# Minibinder design against a cupredoxin

The target was a cupredoxin from leotiomyceta, possibly a single domain of the protein.

Target sequence: MVAFTNIAVAATAILGFASAAPSAAPPTGVIHRIFAGSTTANKGLHFEPENVVAEIGDLIEFHFLPKNHTMTQSSFDKPCEPLAGGIFSGFNFQTPAGEANNVFTFTVQNKEPFWYYCSQTAGDHCQSGMSGVINQNFNSPNTLTAYKAKAVGTTTKQPSANPLDSQGGQIVPNKAL

Starting minibinder: MEKTMEEYLARAKAGEYTPEELEDIMEELFMEVLKDPALQEAFDRVNAEFLAIVKEQERRAAQ

Predicted structure:
Amino acid sequence: MVAFTNIAVAATAILGFASAAPSAAPPTGVIHRIFAGSTTANKGLHFEPENVVAEIGDLIEFHFLPKNHTMTQSSFDKPCEPLAGGIFSGFNFQTPAGEANNVFTFTVQNKEPFWYYCSQTAGDHCQSGMSGVINQNFNSPNTLTAYKAKAVGTTTKQPSANPLDSQGGQIVPNKAL
Amino acid sequence: MEKTMEEYLARAKAGEYTPEELEDIMEELFMEVLKDPALQEAFDRVNAEFLAIVKEQERRAAQ
């Protein structure tokens, strides 16, 4: 820890963070709030914002609007199908009105494009365009528009047999409530 | 519940629901699947039928 002259960013590594205070670490990262659902877009089948640029160490925080959505990580090549071992919120955020009482959050670990969709099969949310991306490579033809086009006509898959089992993130109280 | 799903489907095929009503019914039925995963196969069949009805209604409205 010592002797990092003018390293103003988060220190990492094996150098013995004897007390990692995960939620208390000084923020070098931004909180990116994404709303799953909408009252004005795509009949509610929408992530707002749906295209996010984030840095390593930033926090992604999904807020859930009516009625029952997920965020589910996928690959670009297989829209509406879960990435093996990927991030999944689970169906833990049902709300009849307003925001759900909890949010789903995770820390950005790398700058690779992160594709995700809503895995709600009632109404084919993913095939209807309910998807988003974090860190899209804007020099690549792999765009969110292309992802949504590929999703048309696919069949939604869930990442696990138990739809409540979240993976790769944390369910925490919604402080805005 | 499977019997309730089939009753909704029969009424939907009879034209008793708007597209918006069908979407609300599908969401309610999915919430029951969350409580009882054994309903998943029945739900998948009914959801596919509901979506076909909604798409046909939308196709006719666009003519």

All structures and binding outcomes described here are computational predictions, and none has been measured.

## The patch around target Phe91

The first trial made the change Leu34Phe in helix 2 of the binder, where the leucine rested against target Phe91 and Pro163. Predicted affinity increased greatly over the starting design, and the variant became the running best. Phe34 kept those partners and also reached target Gln158 and Ala161, while binder Met31 settled against Pro163. The larger, flat ring probably covered this largely nonpolar loop surface more fully than leucine could.

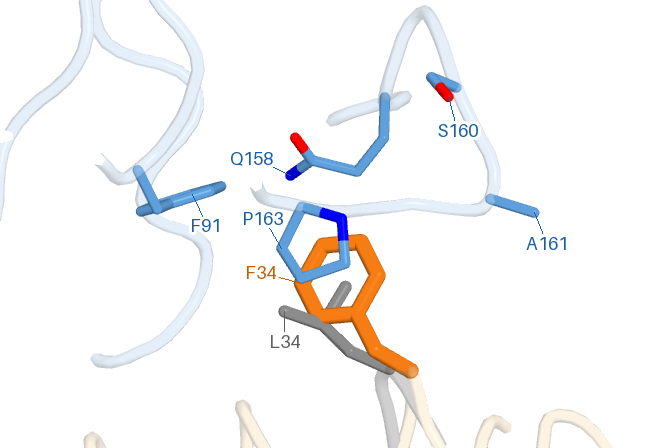
Leu34Phe near target Phe91, Gln158, Ala161 and Pro163, with the old binder laid onto the new pose, the old side chain gray, the new one orange and target residues blue. Only one of the repeated predictions is pictured each time, with dashes for its possible hydrogen bonds; the description keeps to bonds found in a majority of the models.

## The target's lysines and its Gln120 to Asp124 loop

Trial 2 combined Asp24Glu + Glu58Ala. Binder Asp24, in helix 2, formed a salt bridge with target Lys67, and Glu58, in helix 3, lay against target Lys43 and paired with its charge. The variant ranked far lower than the running best and was dropped. Glu24 still bridged to Lys67, whereas Ala58 only grazed Lys43. Losing the Lys43 charge pair seems the likelier cause, although neither change was tested alone.

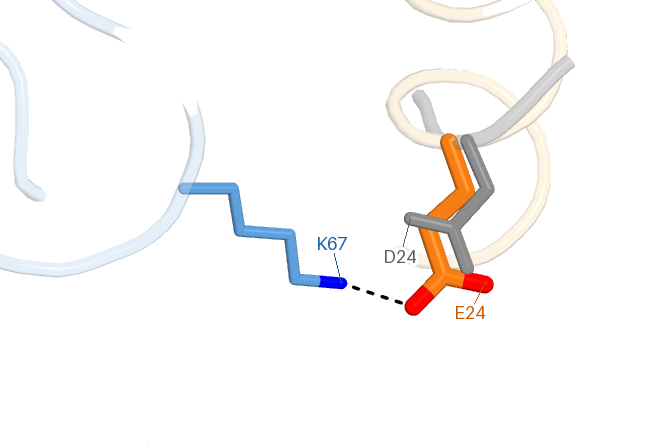
Asp24Glu beside target Lys67.

In trial 3, Glu20Val replaced another helix 2 acid that paired with target Lys67 in the running best. The change was predicted to be damaging, so Glu20 stayed. Valine made no lasting contact with the target. The lost charge attraction may explain the result, and valine's branched side chain is also generally less suited to a helix.

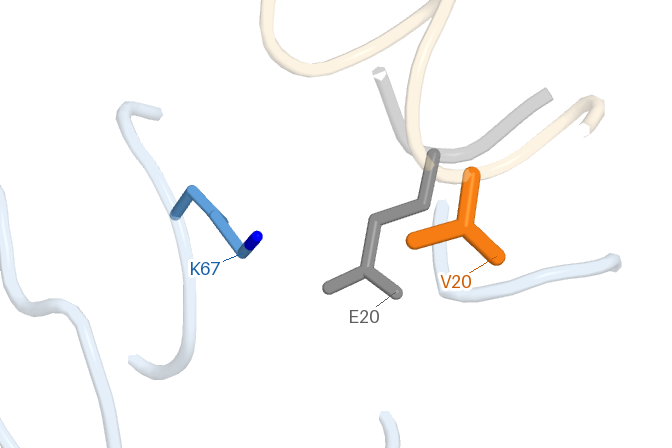
Glu20Val shown with target Lys67.

Trial 4 introduced Glu20Gln + Phe30His + Asn47Trp. Binder Glu20 paired with target Lys67, and Phe30 lay against target Phe91, Gln120 and Thr121. Binder Asn47 hydrogen bonded to the backbone of target Thr121 and Gly123, and also to Asp124. Predicted affinity decreased sharply, and none of the changes was kept. The variant could not be placed reliably on the target, so its contacts were unknown. A bulky tryptophan would be unlikely to reproduce asparagine's hydrogen bonds, but the other changes may have contributed.

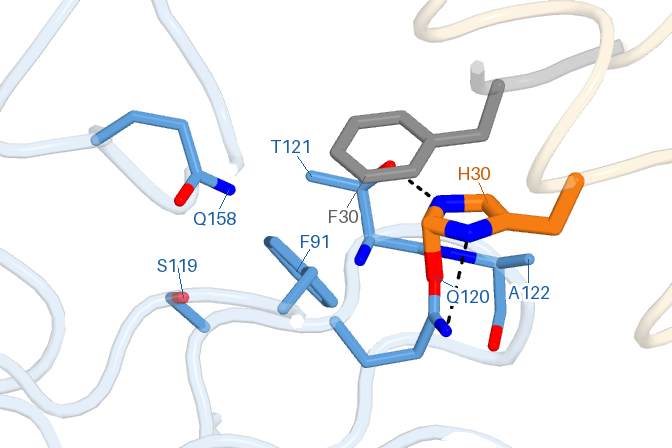
Phe30His among target Phe91, Gln120, Thr121 and Ala122.

Trial 5 tested Asp24Gln alone, exchanging an acid that bridged to target Lys67 for a neutral amide. This was predicted to be tolerated, ranking about level with the running best, which kept Asp24. Gln24 made only glancing contact with Lys67. That particular salt bridge apparently added little, perhaps because other binder acids lay near the same lysine.

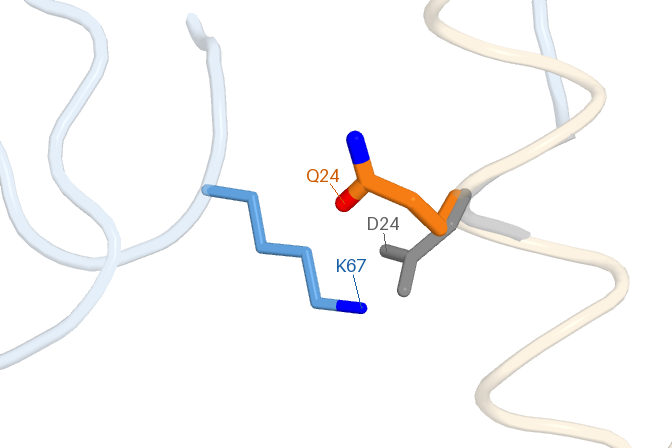
Asp24Gln next to target Lys67.

Asp24Glu + Phe34Asn + Phe43Leu made up trial 6. Binder Asp24 paired with target Lys67, Phe34 covered the Phe91 patch, and Phe43, in helix 3, rested on target Thr121 and Ala122. The combination was predicted to be severely damaging and was set aside. No dependable binding arrangement emerged. Removing both aromatic rings plausibly cost much of the nonpolar packing, though the effects of the individual changes could not be separated.

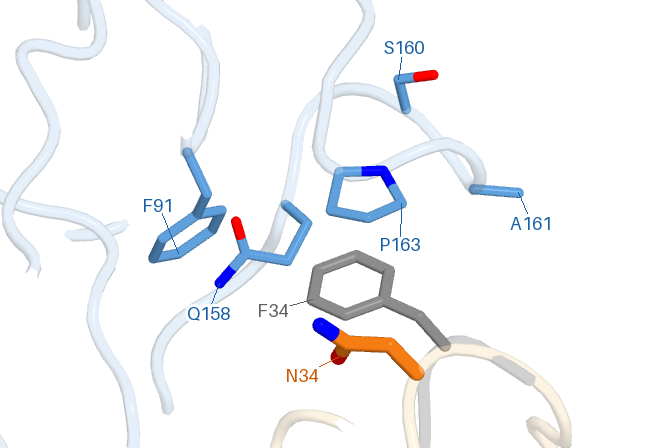
Phe34Asn near target Phe91, Gln158, Ala161 and Pro163, with the variant laid onto the earlier design's pose.

Trial 7 made the single change Phe43Thr, at the binder ring that lay on target Thr121 and Ala122. It ranked far lower, and Phe43 was retained. The binder's position on the target became uncertain. A small, polar threonine probably could not supply the broad surface that phenylalanine laid against this loop.

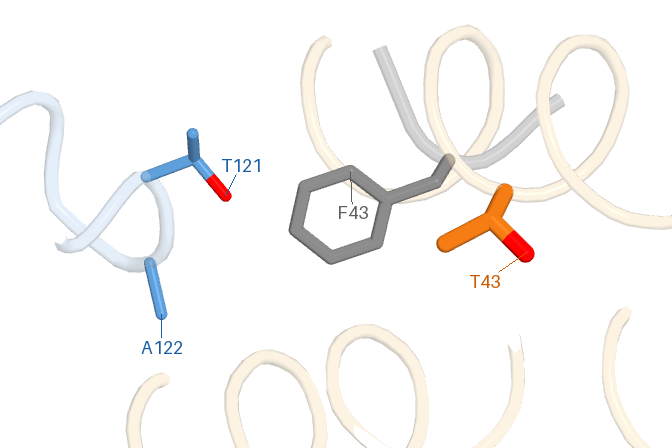
Phe43Thr beside target Thr121 and Ala122.

## The face and flanks of binder helix 2

Trial 8 brought together Leu22Ile + Asp24Arg + Phe30Val. Binder Leu22 had no consistent target partner, Asp24 bridged to target Lys67, and Phe30 touched target Phe91, Gln120 and Thr121. The set was predicted to be advantageous, and all three changes entered the running best. Neither Ile22 nor Arg24 engaged the target steadily, and Val30 sat against target Ala122. Elsewhere on the binder, Glu23 took up a salt bridge with target Lys67, Met26 met target Ala122, and Glu27 hydrogen bonded to target Gln94. A smaller residue at position 30 may have let the helix settle differently, but no single change could be credited.

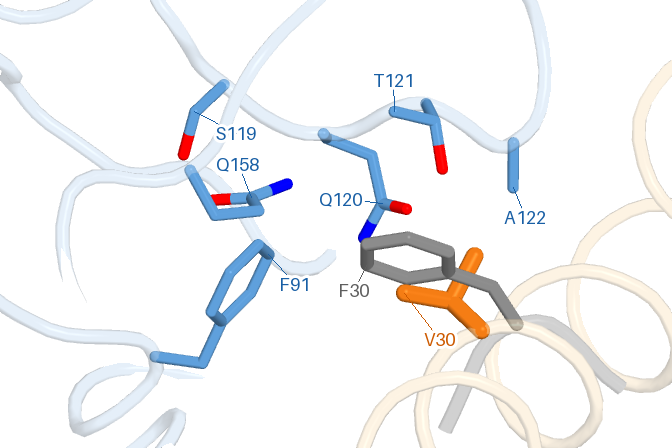
Phe30Val with target Phe91, Gln120, Thr121 and Ala122.

In trial 9, Glu28Asp + Phe50Met altered binder residues in helices 2 and 3, neither of which had a stable contact with the target. Predicted affinity increased, and both changes were carried forward. The new side chains also lacked steady target partners, and the hydrogen bond from binder Glu27 to target Gln94 disappeared. The contacts did not explain the gain.

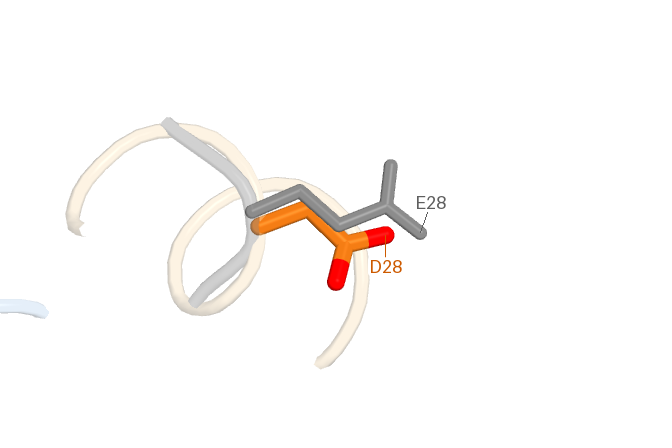
Glu28Asp on the binder, with no target residue close enough to be drawn.

Trial 10 shortened a side chain with Glu27Asp. Binder Glu27 now only brushed target Lys67, Asn68, Gln94, Gln120 and Ala122. The variant ranked far below the running best and was discarded. It had no reliable placement on the target. Since the charge was unchanged, glutamate's extra reach or its greater preference for helices may have mattered; the light contacts alone did not account for so large an effect.

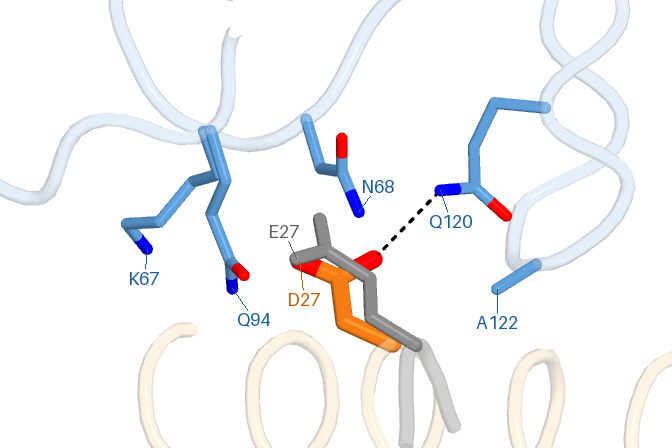
Glu27Asp among target Lys67, Asn68, Gln94, Gln120 and Ala122.

## The nonpolar contacts and their acidic neighbours

Trial 11 applied Met26Leu + Met31Leu + Phe43Tyr. Binder Met26 touched target Ala122, Met31 lay against target Phe91 and Pro163, and Phe43 rested on target Thr121 and Ala122. A large decrease in predicted affinity left the running best unchanged. The modelled complex was too uncertain to show new contacts. Branched leucines might fit poorly where flexible methionines had lain, or the tyrosine hydroxyl might lack room or a partner.

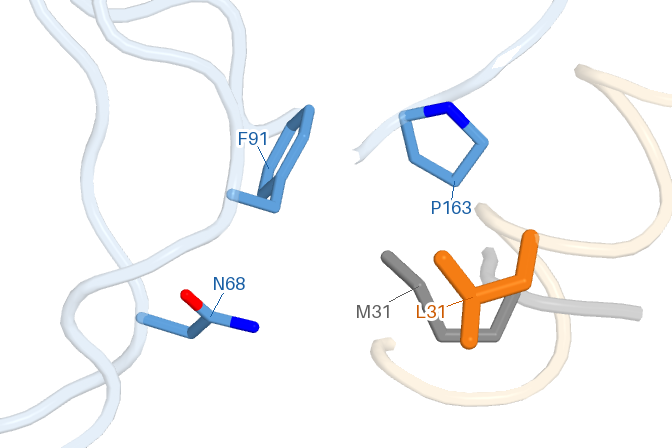
Met31Leu near target Asn68, Phe91 and Pro163.

Trial 12 paired Glu27Asp + Phe43Tyr, changing the binder glutamate that skimmed target Gln94 and its surroundings, and the ring on target Thr121 and Ala122. The pair was predicted to be strongly damaging and was not adopted. The binding geometry was unresolved. Because Glu27Asp had done the same alone, this trial said little about tyrosine except that it did not rescue the design.

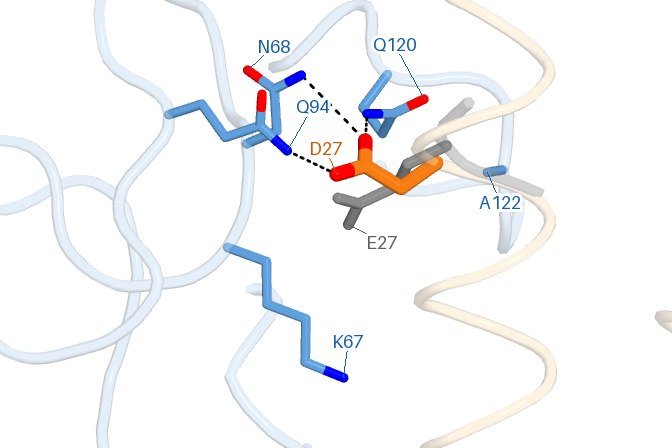
Glu27Asp shown with target Lys67, Asn68, Gln94, Gln120 and Ala122.

Glu23Ser + Phe34Tyr + Phe43Ile followed in trial 13. Binder Glu23 held the salt bridge to target Lys67, Phe34 covered the Phe91 patch, and Phe43 met target Thr121 and Ala122. This variant ranked much lower, so the running best stood. No trustworthy complex was predicted. The missing charge, a hydroxyl added to a nonpolar contact and the loss of the ring at position 43 were all possible causes.

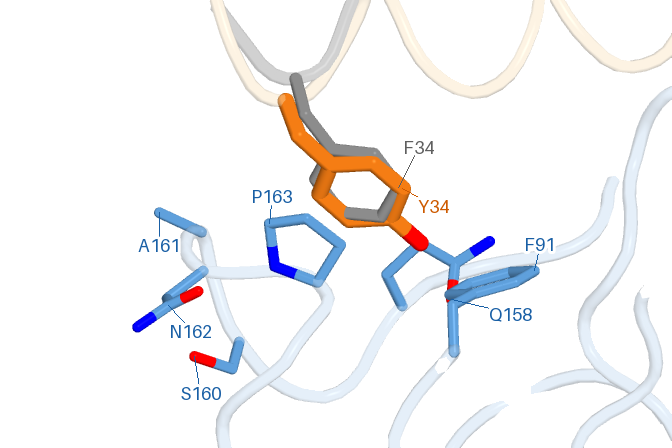
Phe34Tyr near target Phe91, Gln158, Ala161 and Pro163, with the variant overlaid on the earlier design's pose.

Trial 14 tested Glu27Ala + Phe34Met + Leu51Ala. Binder Glu27 lightly touched the loops around target Gln94, Phe34 sat on the Phe91 patch, and Leu51 lay against target Gly123 and Asp124. Predicted affinity decreased steeply, and the changes were dropped. Where the binder would sit was unclear. Each replacement was smaller than the original, so a combined loss of contact surface was a reasonable explanation.

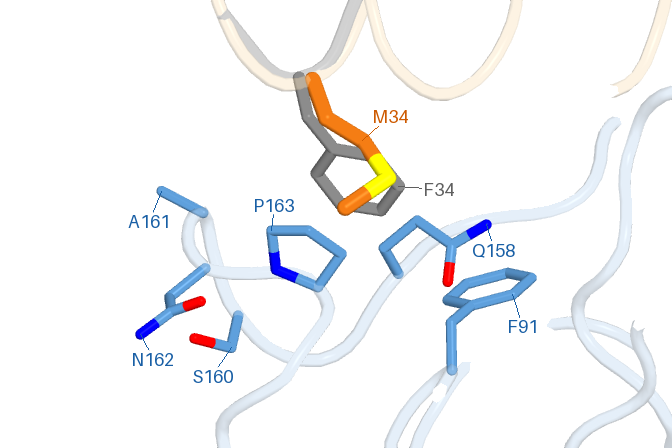
Phe34Met beside target Phe91, Gln158, Ala161 and Pro163, with the variant laid onto the earlier design's pose.

In trial 15, Glu23Arg + Glu27Tyr + Glu58Gln replaced three binder acids. Glu23 paired with target Lys67, Glu27 grazed that lysine and nearby loops, and Glu58 paired with target Lys43. The set was predicted to be highly damaging and was not carried forward. Its contacts could not be read with any certainty. Both lysines stood to lose an acidic partner, and Arg23 might have repelled Lys67, though the bulk of Tyr27 could also have interfered.

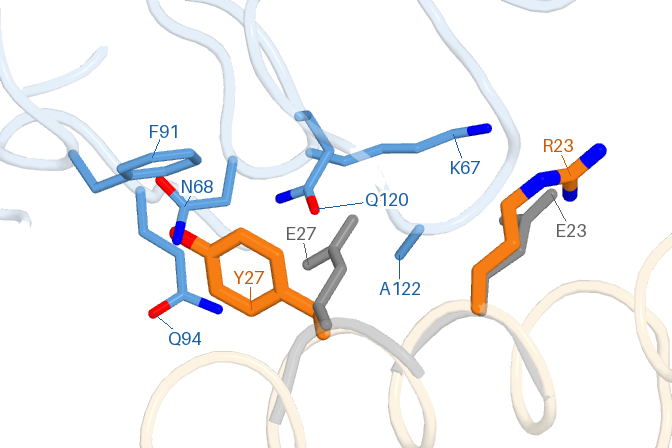
Glu27Tyr and Glu23Arg near target Lys67, Asn68, Phe91, Gln94 and Gln120, with the variant overlaid on the earlier design's pose.

Trial 16 made Phe34Leu, returning to the starting residue where the binder's ring touched target Phe91, Gln158, Ala161 and Pro163. It ranked far lower, and Phe34 stayed. Leu34 still reached Phe91, Gln158 and Pro163 but no longer met Ala161, while binder Glu27 came to rest against target Gln120. Together with the first trial, this suggested that the ring's fuller coverage mattered even after the surrounding helix had changed.

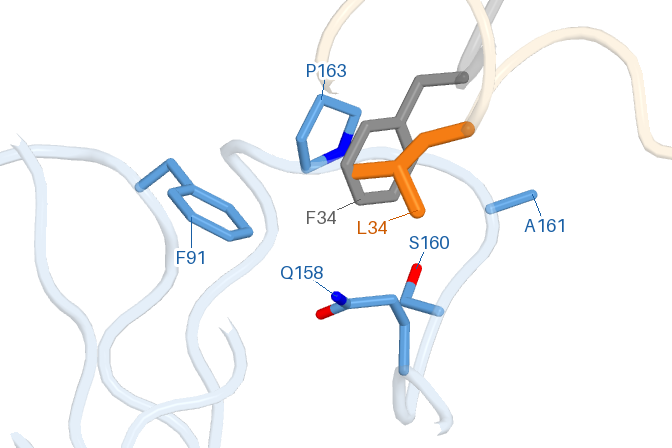
Phe34Leu with target Phe91, Gln158, Ala161 and Pro163.

Trial 17 combined Glu23Arg + Phe43Gly, at the binder's salt bridge to target Lys67 and its contact with target Thr121 and Ala122. Predicted affinity decreased greatly, and neither change was kept. The prediction gave no well-defined docking. Glycine removes the side chain entirely and tends to loosen helices, while arginine reverses the charge facing Lys67, so either or both may have been responsible.

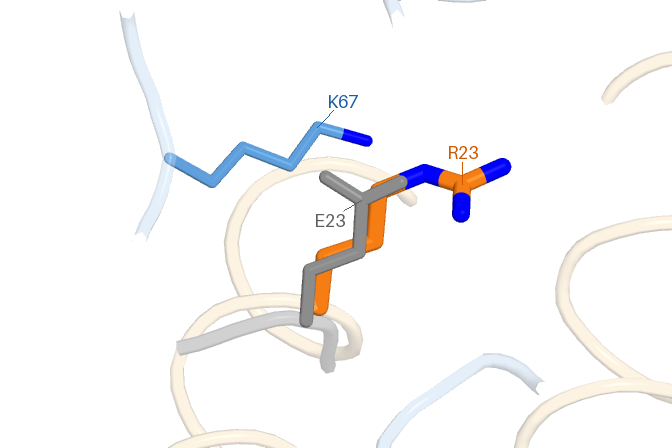
Glu23Arg beside target Lys67, with the variant laid onto the earlier design's pose.

## The whole interface

The overall best was the design from trial 9, carrying Leu22Ile + Asp24Arg + Glu28Asp + Phe30Val + Leu34Phe + Phe50Met. It ranked far higher than the starting design, and its interface with the target's loops was predicted with confidence.

Final minibinder: MEKTMEEYLARAKAGEYTPEEIERIMEDLVMEVFKDPALQEAFDRVNAEMLAIVKEQERRAAQ

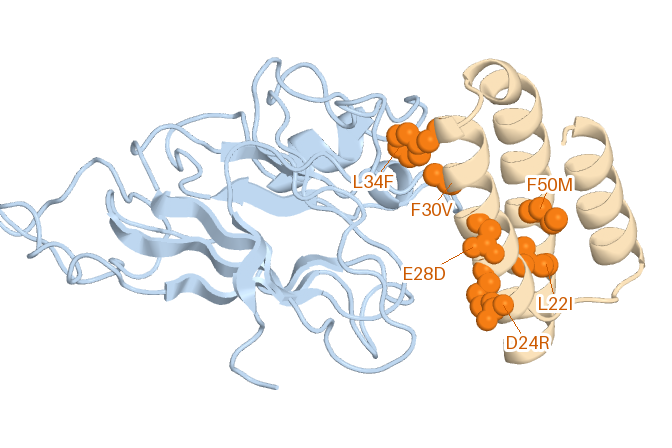
The whole final complex, with the target pale blue, the binder pale orange and side chains that differ from the start as orange spheres.

The predictions favored a phenylalanine at binder position 34, against target Phe91, Gln158, Ala161 and Pro163, and another at position 43, against target Thr121 and Ala122. Nonpolar binder residues surrounded them: Met31 on the Phe91 patch, Met26 and Val30 on target Ala122, and Leu51 on target Gly123 and Asp124. Binder Asn47 added hydrogen bonds to that same loop. These supporting positions were changed only in combinations, so their individual needs were less certain.

The predictions also favored acids facing the target's lysines, with binder Glu23 at Lys67 and Glu58 at Lys43. Single changes supported keeping binder Glu20, tested in an earlier background, and Glu27 despite its light contacts, whereas position 24 did not need an acid. The clearest changes to avoid were leucine at 34, threonine at 43, aspartate at 27 and, less severely, valine at 20. Every combination that replaced Phe34, Phe43, Glu23 or Glu58 also ranked far lower.